Q: The target is translation initiation factor 5A from Hyperthermus butylicus, and the binder is a nanobody, with each chain numbered sequentially.

Target: MSVTYATLGELKVGSYIVIDGEPCRIVEMSKAKTGKHGSAKAHVVAVCLFSGNKKTLTAPVDARVEVPIIDKRIGQVIADMGDMVQIMDMETYETFEVEKPKDEDLKSKLQPGVEVEYWVVMGRYMITRVRGAPKS

Starting binder: DVQLVESGGGLVQPGGSLRLSCAASGFVDSIFQMGWFRQAPGKEREFIGSIFIILNVTFYAVSEKGRFTISRDNSKNTLYLQMNSLRPEDTAVYYCAAMGLDDIEGFPYWGQGTLVTVSS

A: Every structure and binding outcome here is a prediction, with no measurement behind it.

Q: Do Q33R, V57T and L101F together strengthen or weaken the complex?

A: They greatly weaken the predicted complex, so the starting design remains the parent. In it, Q33 hydrogen-bonds to target R25, V57 grazes target G52, and L101 rests against target W119 and T128. The variant has no reliable placement on the target. An arginine beside target R25 might be repelled, but the blame cannot be assigned to one edit.

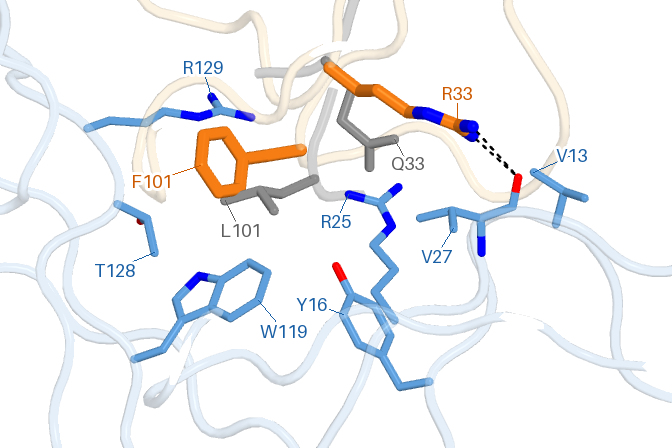
Binder edits L101F and Q33R near target R25, W119 and T128, with old side chains gray, new ones orange and target residues blue. The close-ups each come from a single predicted structure, whose polar contacts are dashed; only those that persist from model to model count as bonds in the text.

Q: Are I54Q, D103Y and I104N likely to make the binder stickier?

A: No, it is predicted to be far less sticky, and the parent stays. Binder I54 lies against target T128, I104 covers target G14, S15 and Y16, and binder D103 has a backbone hydrogen bond with target R25. Making both isoleucines polar may cost hydrophobic burial, but the new pose is too uncertain to tell.

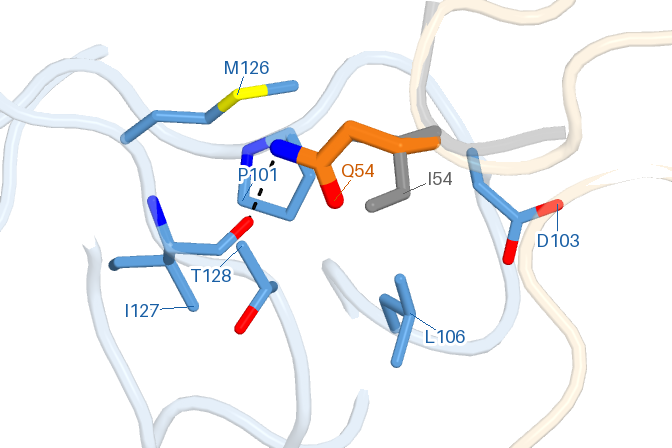
Binder edit I54Q beside target D103, M126 and T128.

Q: What is the verdict on F59M, L101V and I104H?

A: Strongly detrimental in the prediction, so they are dropped. M59 keeps contact with target V27 and V47, but V101 loses target W119, and H104 leaves target G14 through Y16 for a hydrogen bond to target K72. The backbone bonds from binder G100 and D103 to target R25 also vanish, suggesting that the CDR3 loop sits less well.

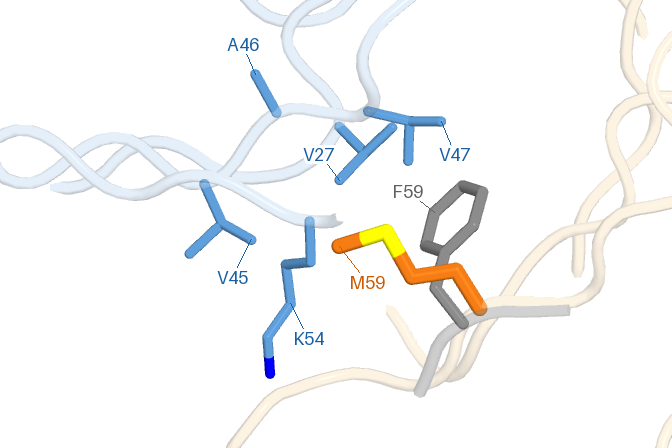
Binder edit F59M beside target V27, V45, V47 and K54.

Q: Do F52L, M99W and D102K strengthen or weaken the complex?

A: They weaken it severely in the model, and the parent stands. L52 gains packing against target R25 and V47, but W99 moves from target G14 and R25 to V13. Reversing the charge at binder 102 removes its salt bridge to target K72, and the bridge from binder R72 to target D103 goes too. These losses may outweigh the new packing.

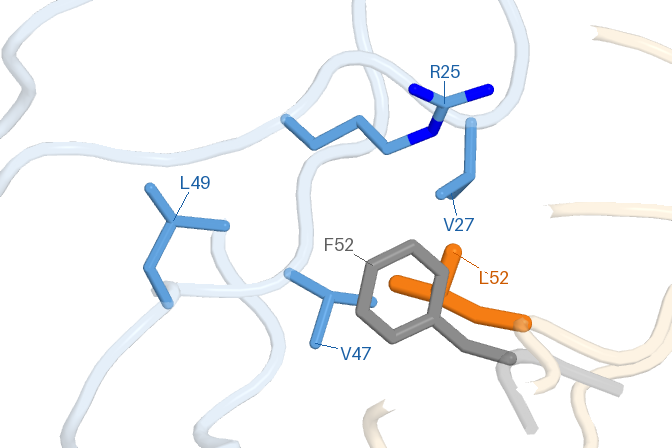
Binder edit F52L beside target R25, V27 and V47.

Q: Is L55I likely to make the binder stickier?

A: Yes, it is predicted to be stickier, and this variant becomes the parent. In CDR2, L55 presses on target L49, whereas I55 only brushes it and neighbors such as target V47 and M126. The contacts do not explain the gain. Isoleucine branches closer to the backbone, which might suit the loop's shape.

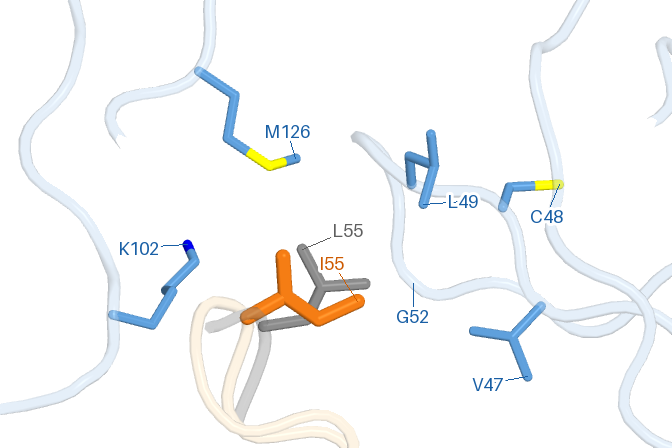
Binder edit L55I beside target V47, L49 and M126.

Q: What is the verdict on I54V, G100D and I104F?

A: The prediction is strongly detrimental, so the parent is unchanged. V54 keeps the backbone bonds to target K102 and D103 and adds target L106. F104 gives up target S15 but reaches target I70, K72 and W119. D100 loses glycine's backbone bond to target R25, and binder F32 also leaves that arginine. Disturbance around R25 is a possible cause, though no edit is isolated.

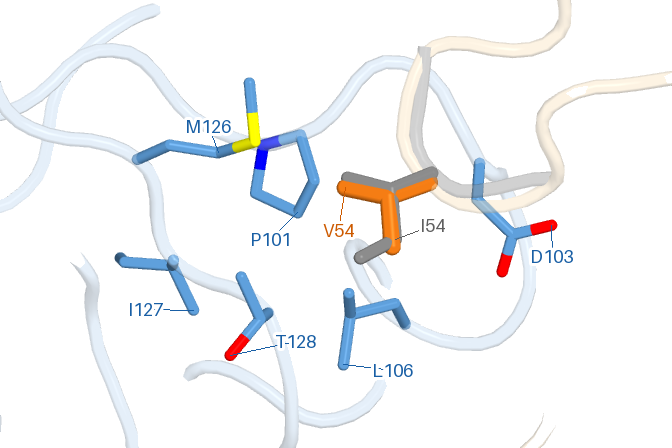
Binder edit I54V beside target L106, M126 and T128.

Q: Do I55L, N56D and I104N strengthen or weaken the complex?

A: They sharply weaken the modelled complex and are discarded. L55 returns to target L49, undoing a favorable edit, while D56 retains little of asparagine's contact with target K102. N104 keeps the backbone bond to target S15 but loses the packing on S15 and Y16. Binder F52 also comes away from target V27 and V47, so the cost may be spread widely.

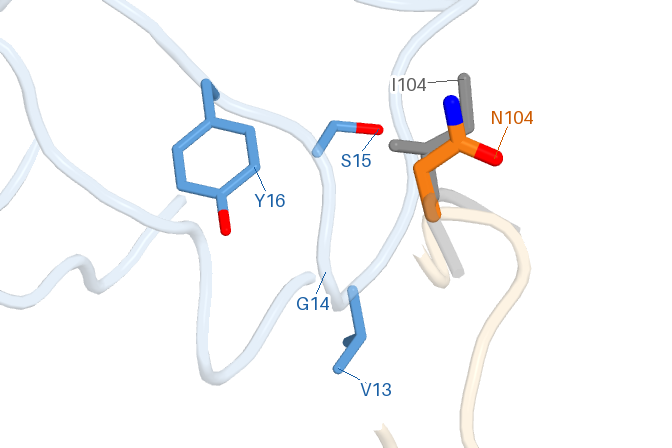
Binder edit I104N beside target G14, S15 and Y16.

Q: Is I104S alone likely to make the binder stickier?

A: No, predicted binding is about unchanged, and the parent keeps I104. Serine preserves the backbone bond to target S15 and loses the packing on S15 and Y16. Salt bridges appear from binder D29 to target K109 and from binder E105 to target K12. Either they compensate, or isoleucine's packing contributes little.

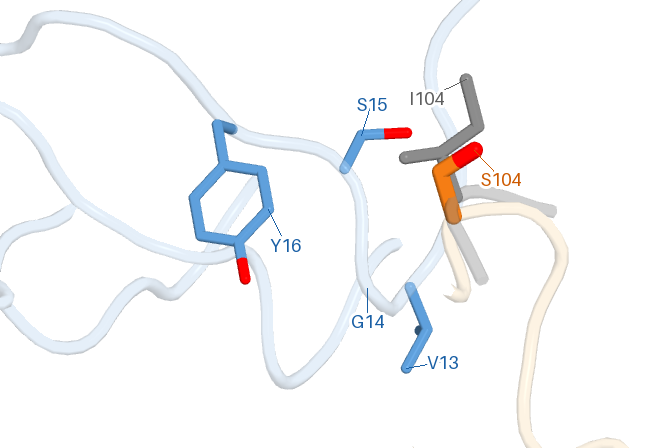
Binder edit I104S beside target S15 and Y16.

Q: What is the verdict on I54V, L101P and I104F?

A: Beneficial in the prediction, and all three join L55I in the parent. V54 adds target L106, P101 stays against target W119 and gains a backbone bond with target R25, and F104 lies on target Y16. The earlier variant with I54V and I104F carries G100D in place of L101P and fares far worse, so the surrounding loop seems to matter. Proline's ring may hold CDR3 in a useful shape.

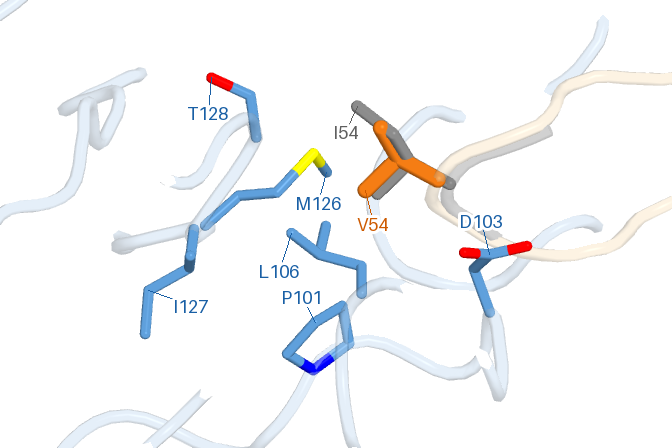
Binder edit I54V among target P101, L106, M126 and T128.

Q: Do M34W, F59V and G100D strengthen or weaken the complex?

A: They slightly strengthen the predicted complex and are carried forward. Binder position 34 has no lasting target contact before or after. The smaller V59 keeps only target V47 and K54, and D100 again loses the bond to target R25. Meanwhile binder S30 gains target R129, and F32 gains target M126 and T128, so the benefit may come indirectly through CDR1. G100D is evidently tolerable in this setting.

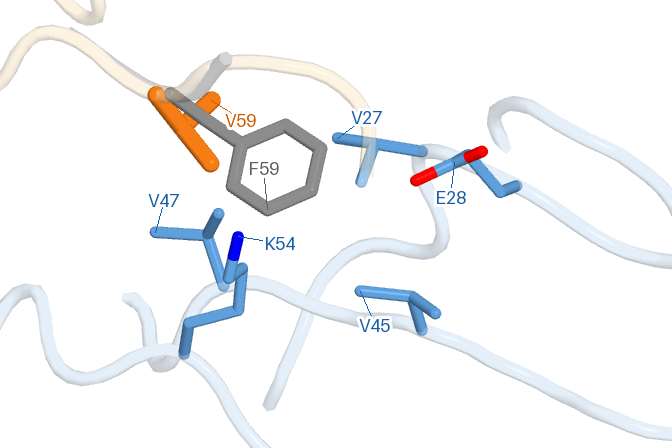
Binder edit F59V beside target V27, V47 and K54.

Q: Is F107G likely to make the binder stickier?

A: No, it is expected to be much less sticky, so F107 stays. Its ring sits against target V13, while glycine makes no stable contact. Binder Q33 also loses its packing on target R25. Removing the ring probably costs hydrophobic burial, and glycine's flexibility may loosen CDR3.

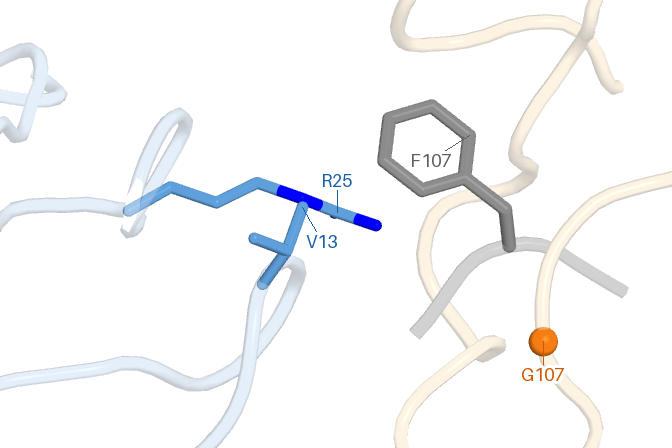
Binder edit F107G beside target V13 and R25.

Q: What is the verdict on P101L?

A: Detrimental to predicted binding, so proline is retained. Both residues touch target W119 and T128, and leucine even adds target R129 and a backbone bond to target K72. However, binder S30 loses R129 and binder F32 loses T128. This reversal isolates a benefit from proline, plausibly through loop shape.

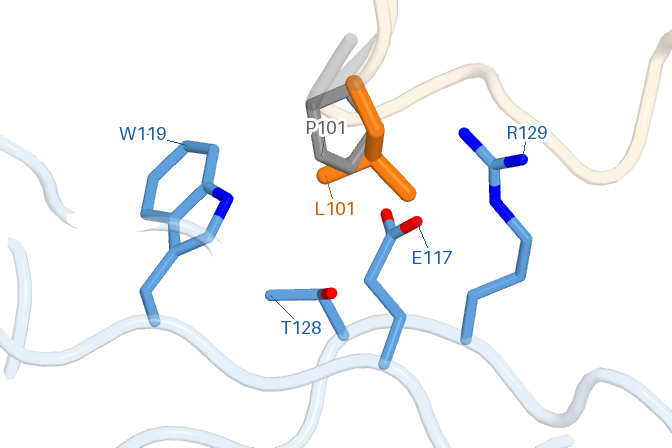
Binder edit P101L beside target W119, T128 and R129.

Q: Do Q33T, N56E and F104I strengthen or weaken the complex?

A: They are computed to weaken it greatly, and none is kept. T33 still hydrogen-bonds to target R25 but no longer packs against it, and E56 brings a negative charge close to target D103. In this parent F104 spans target Y16, I70, K72 and W119, whereas isoleucine settles on target G14 through Y16. Repulsion and lost aromatic packing could both contribute.

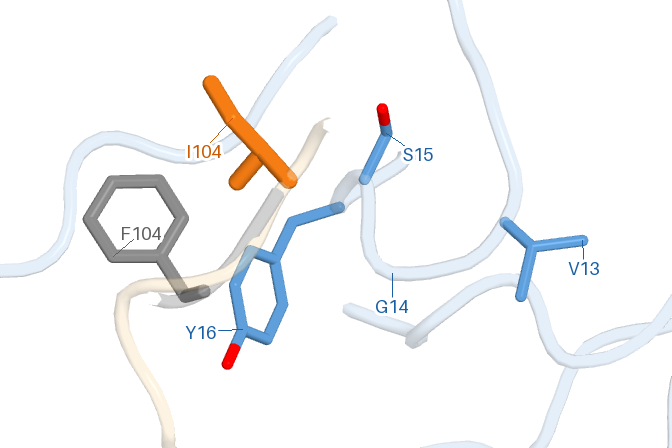
Binder edit F104I near target G14, S15 and Y16, with the old binder overlaid on the new pose.

Q: Is F104D likely to make the binder stickier?

A: No, the model makes it less sticky, and F104 remains. Aspartate forms a salt bridge with target K72 but gives up the ring's broad packing and the backbone bonds to target Y16 and R25. In this parent, a charge pair apparently cannot replace coverage of that largely hydrophobic patch.

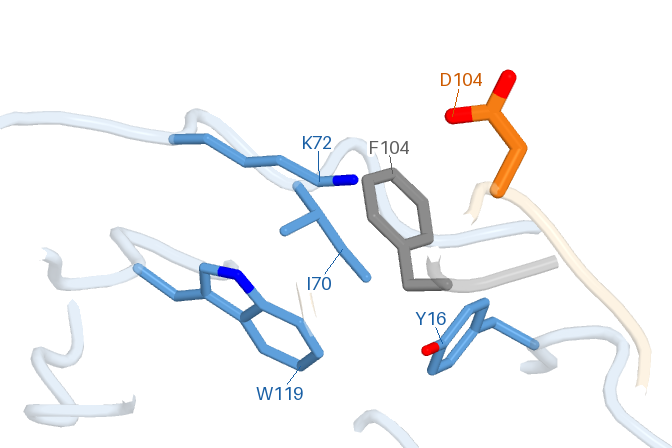
Binder edit F104D beside target Y16, I70, K72 and W119.

Q: What is the verdict on V59I, E105N and G106Y?

A: Detrimental as modelled, leaving the parent in place. I59 touches the same target residues as valine, and N105 loses most of glutamate's contact with target Y16. Y106 keeps the backbone bonds to target G14 and R25 and adds target K12. Binder F37 and F107 both lose target V13, perhaps because the bulky tyrosine shifts its neighbors.

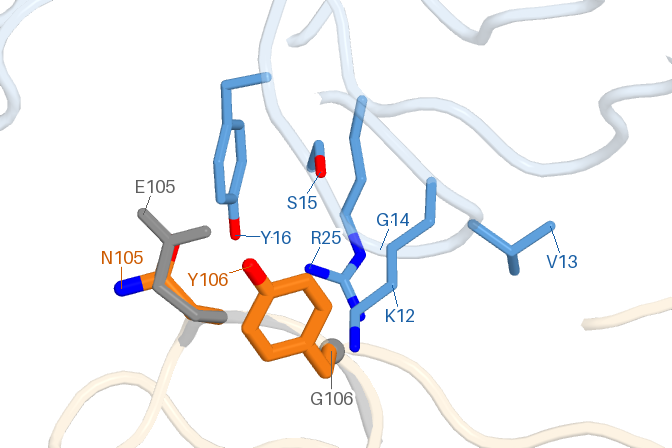
Binder edits G106Y and E105N near target K12, G14, Y16 and R25.

Q: Do Q33E, M99D and E105F strengthen or weaken the complex?

A: They weaken the predicted complex and are not adopted. E33 and D99 each form a salt bridge with target R25, which the neutral Q33 and M99 already contact. F105 loses target Y16, and binder F37 loses target V13. Burying charges costs favorable interactions with water, so the bridges may yield too little to offset those losses.

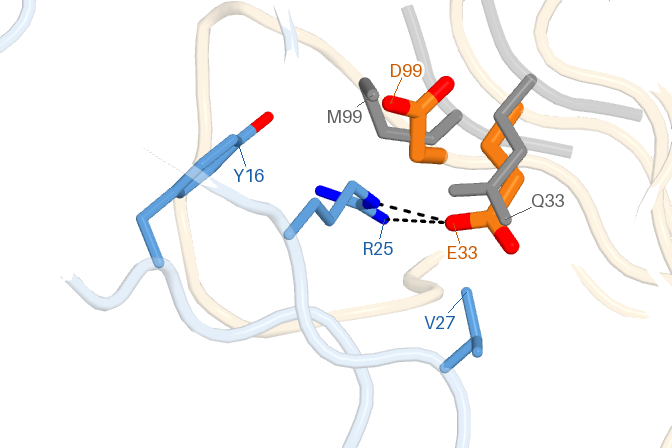
Binder edits Q33E and M99D near target Y16, R25 and V27.

Q: Are V28T, V54L and F104K likely to make the binder stickier?

A: No, it is predicted to be far less sticky, and the parent holds. Binder position 28 has no steady contact either way. L54 loses target P101 and the backbone bond to target D103. K104 leaves the patch around target Y16 and W119 and only skims target G14 and R25. Lysine probably suits that patch poorly, given its hydrophobic surface and target K72, but its effect is not isolated.

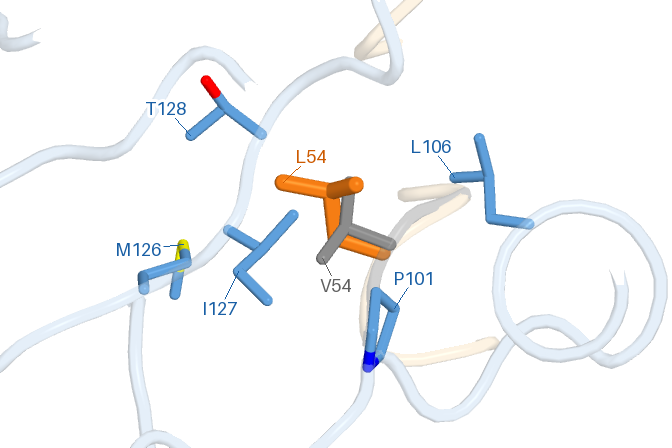
Binder edit V54L beside target P101, M126 and T128.

Q: What is the verdict on D29Y, F32L and E105V?

A: About neutral in the prediction, so the parent stays. Y29 trades a salt bridge with target K109 for packing on target R129. L32 keeps target W119 and T128 but loses L49 and M126, and V105 scarcely reaches target Y16. A new salt bridge from binder D102 to target K72 may help compensate.

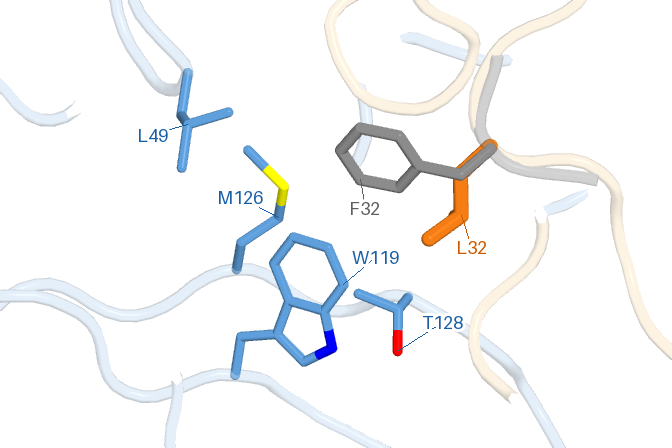
Binder edit F32L beside target L49, W119, M126 and T128.

Q: Which design is best overall?

A: The current parent, carrying M34W, I54V, L55I, F59V, G100D, L101P and I104F. It is predicted to bind far better than the start, with a confidently modelled interface.

Final binder: DVQLVESGGGLVQPGGSLRLSCAASGFVDSIFQWGWFRQAPGKEREFIGSIFIVINVTVYAVSEKGRFTISRDNSKNTLYLQMNSLRPEDTAVYYCAAMDPDDFEGFPYWGQGTLVTVSS

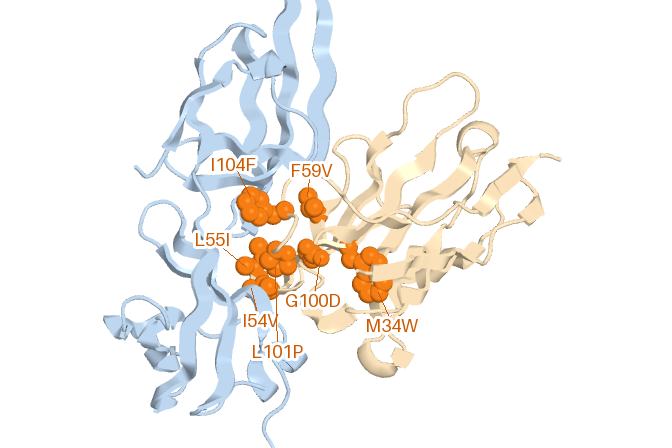
The whole final complex, with the target pale blue, the binder pale orange and side chains that differ from the start as orange spheres.

Q: What does this target want from a binder?

A: The predictions favor hydrophobic packing from a well-shaped CDR3. Single edits support P101 against target W119 and T128, F104 across target Y16, I70, K72 and W119, and F107 on target V13. They also favor isoleucine over leucine at binder 55.

With less direct support, they favor a compact, branched residue at binder 54 that keeps its backbone paired with target K102 and D103. Neutral Q33 and M99 flank target R25, F52 and V59 cover target V47, and G106 pairs with the backbone of target G14. Binder R72 and D102 supply salt bridges to target D103 and R129, respectively. Binder 29, 32 and 105 appear more forgiving.

The predictions argue against removing the ring at 107, putting a charge at 104 or returning 101 to leucine. More tentatively, they disfavor like charges beside target R25 or D103, and new salt bridges that come at the expense of existing packing.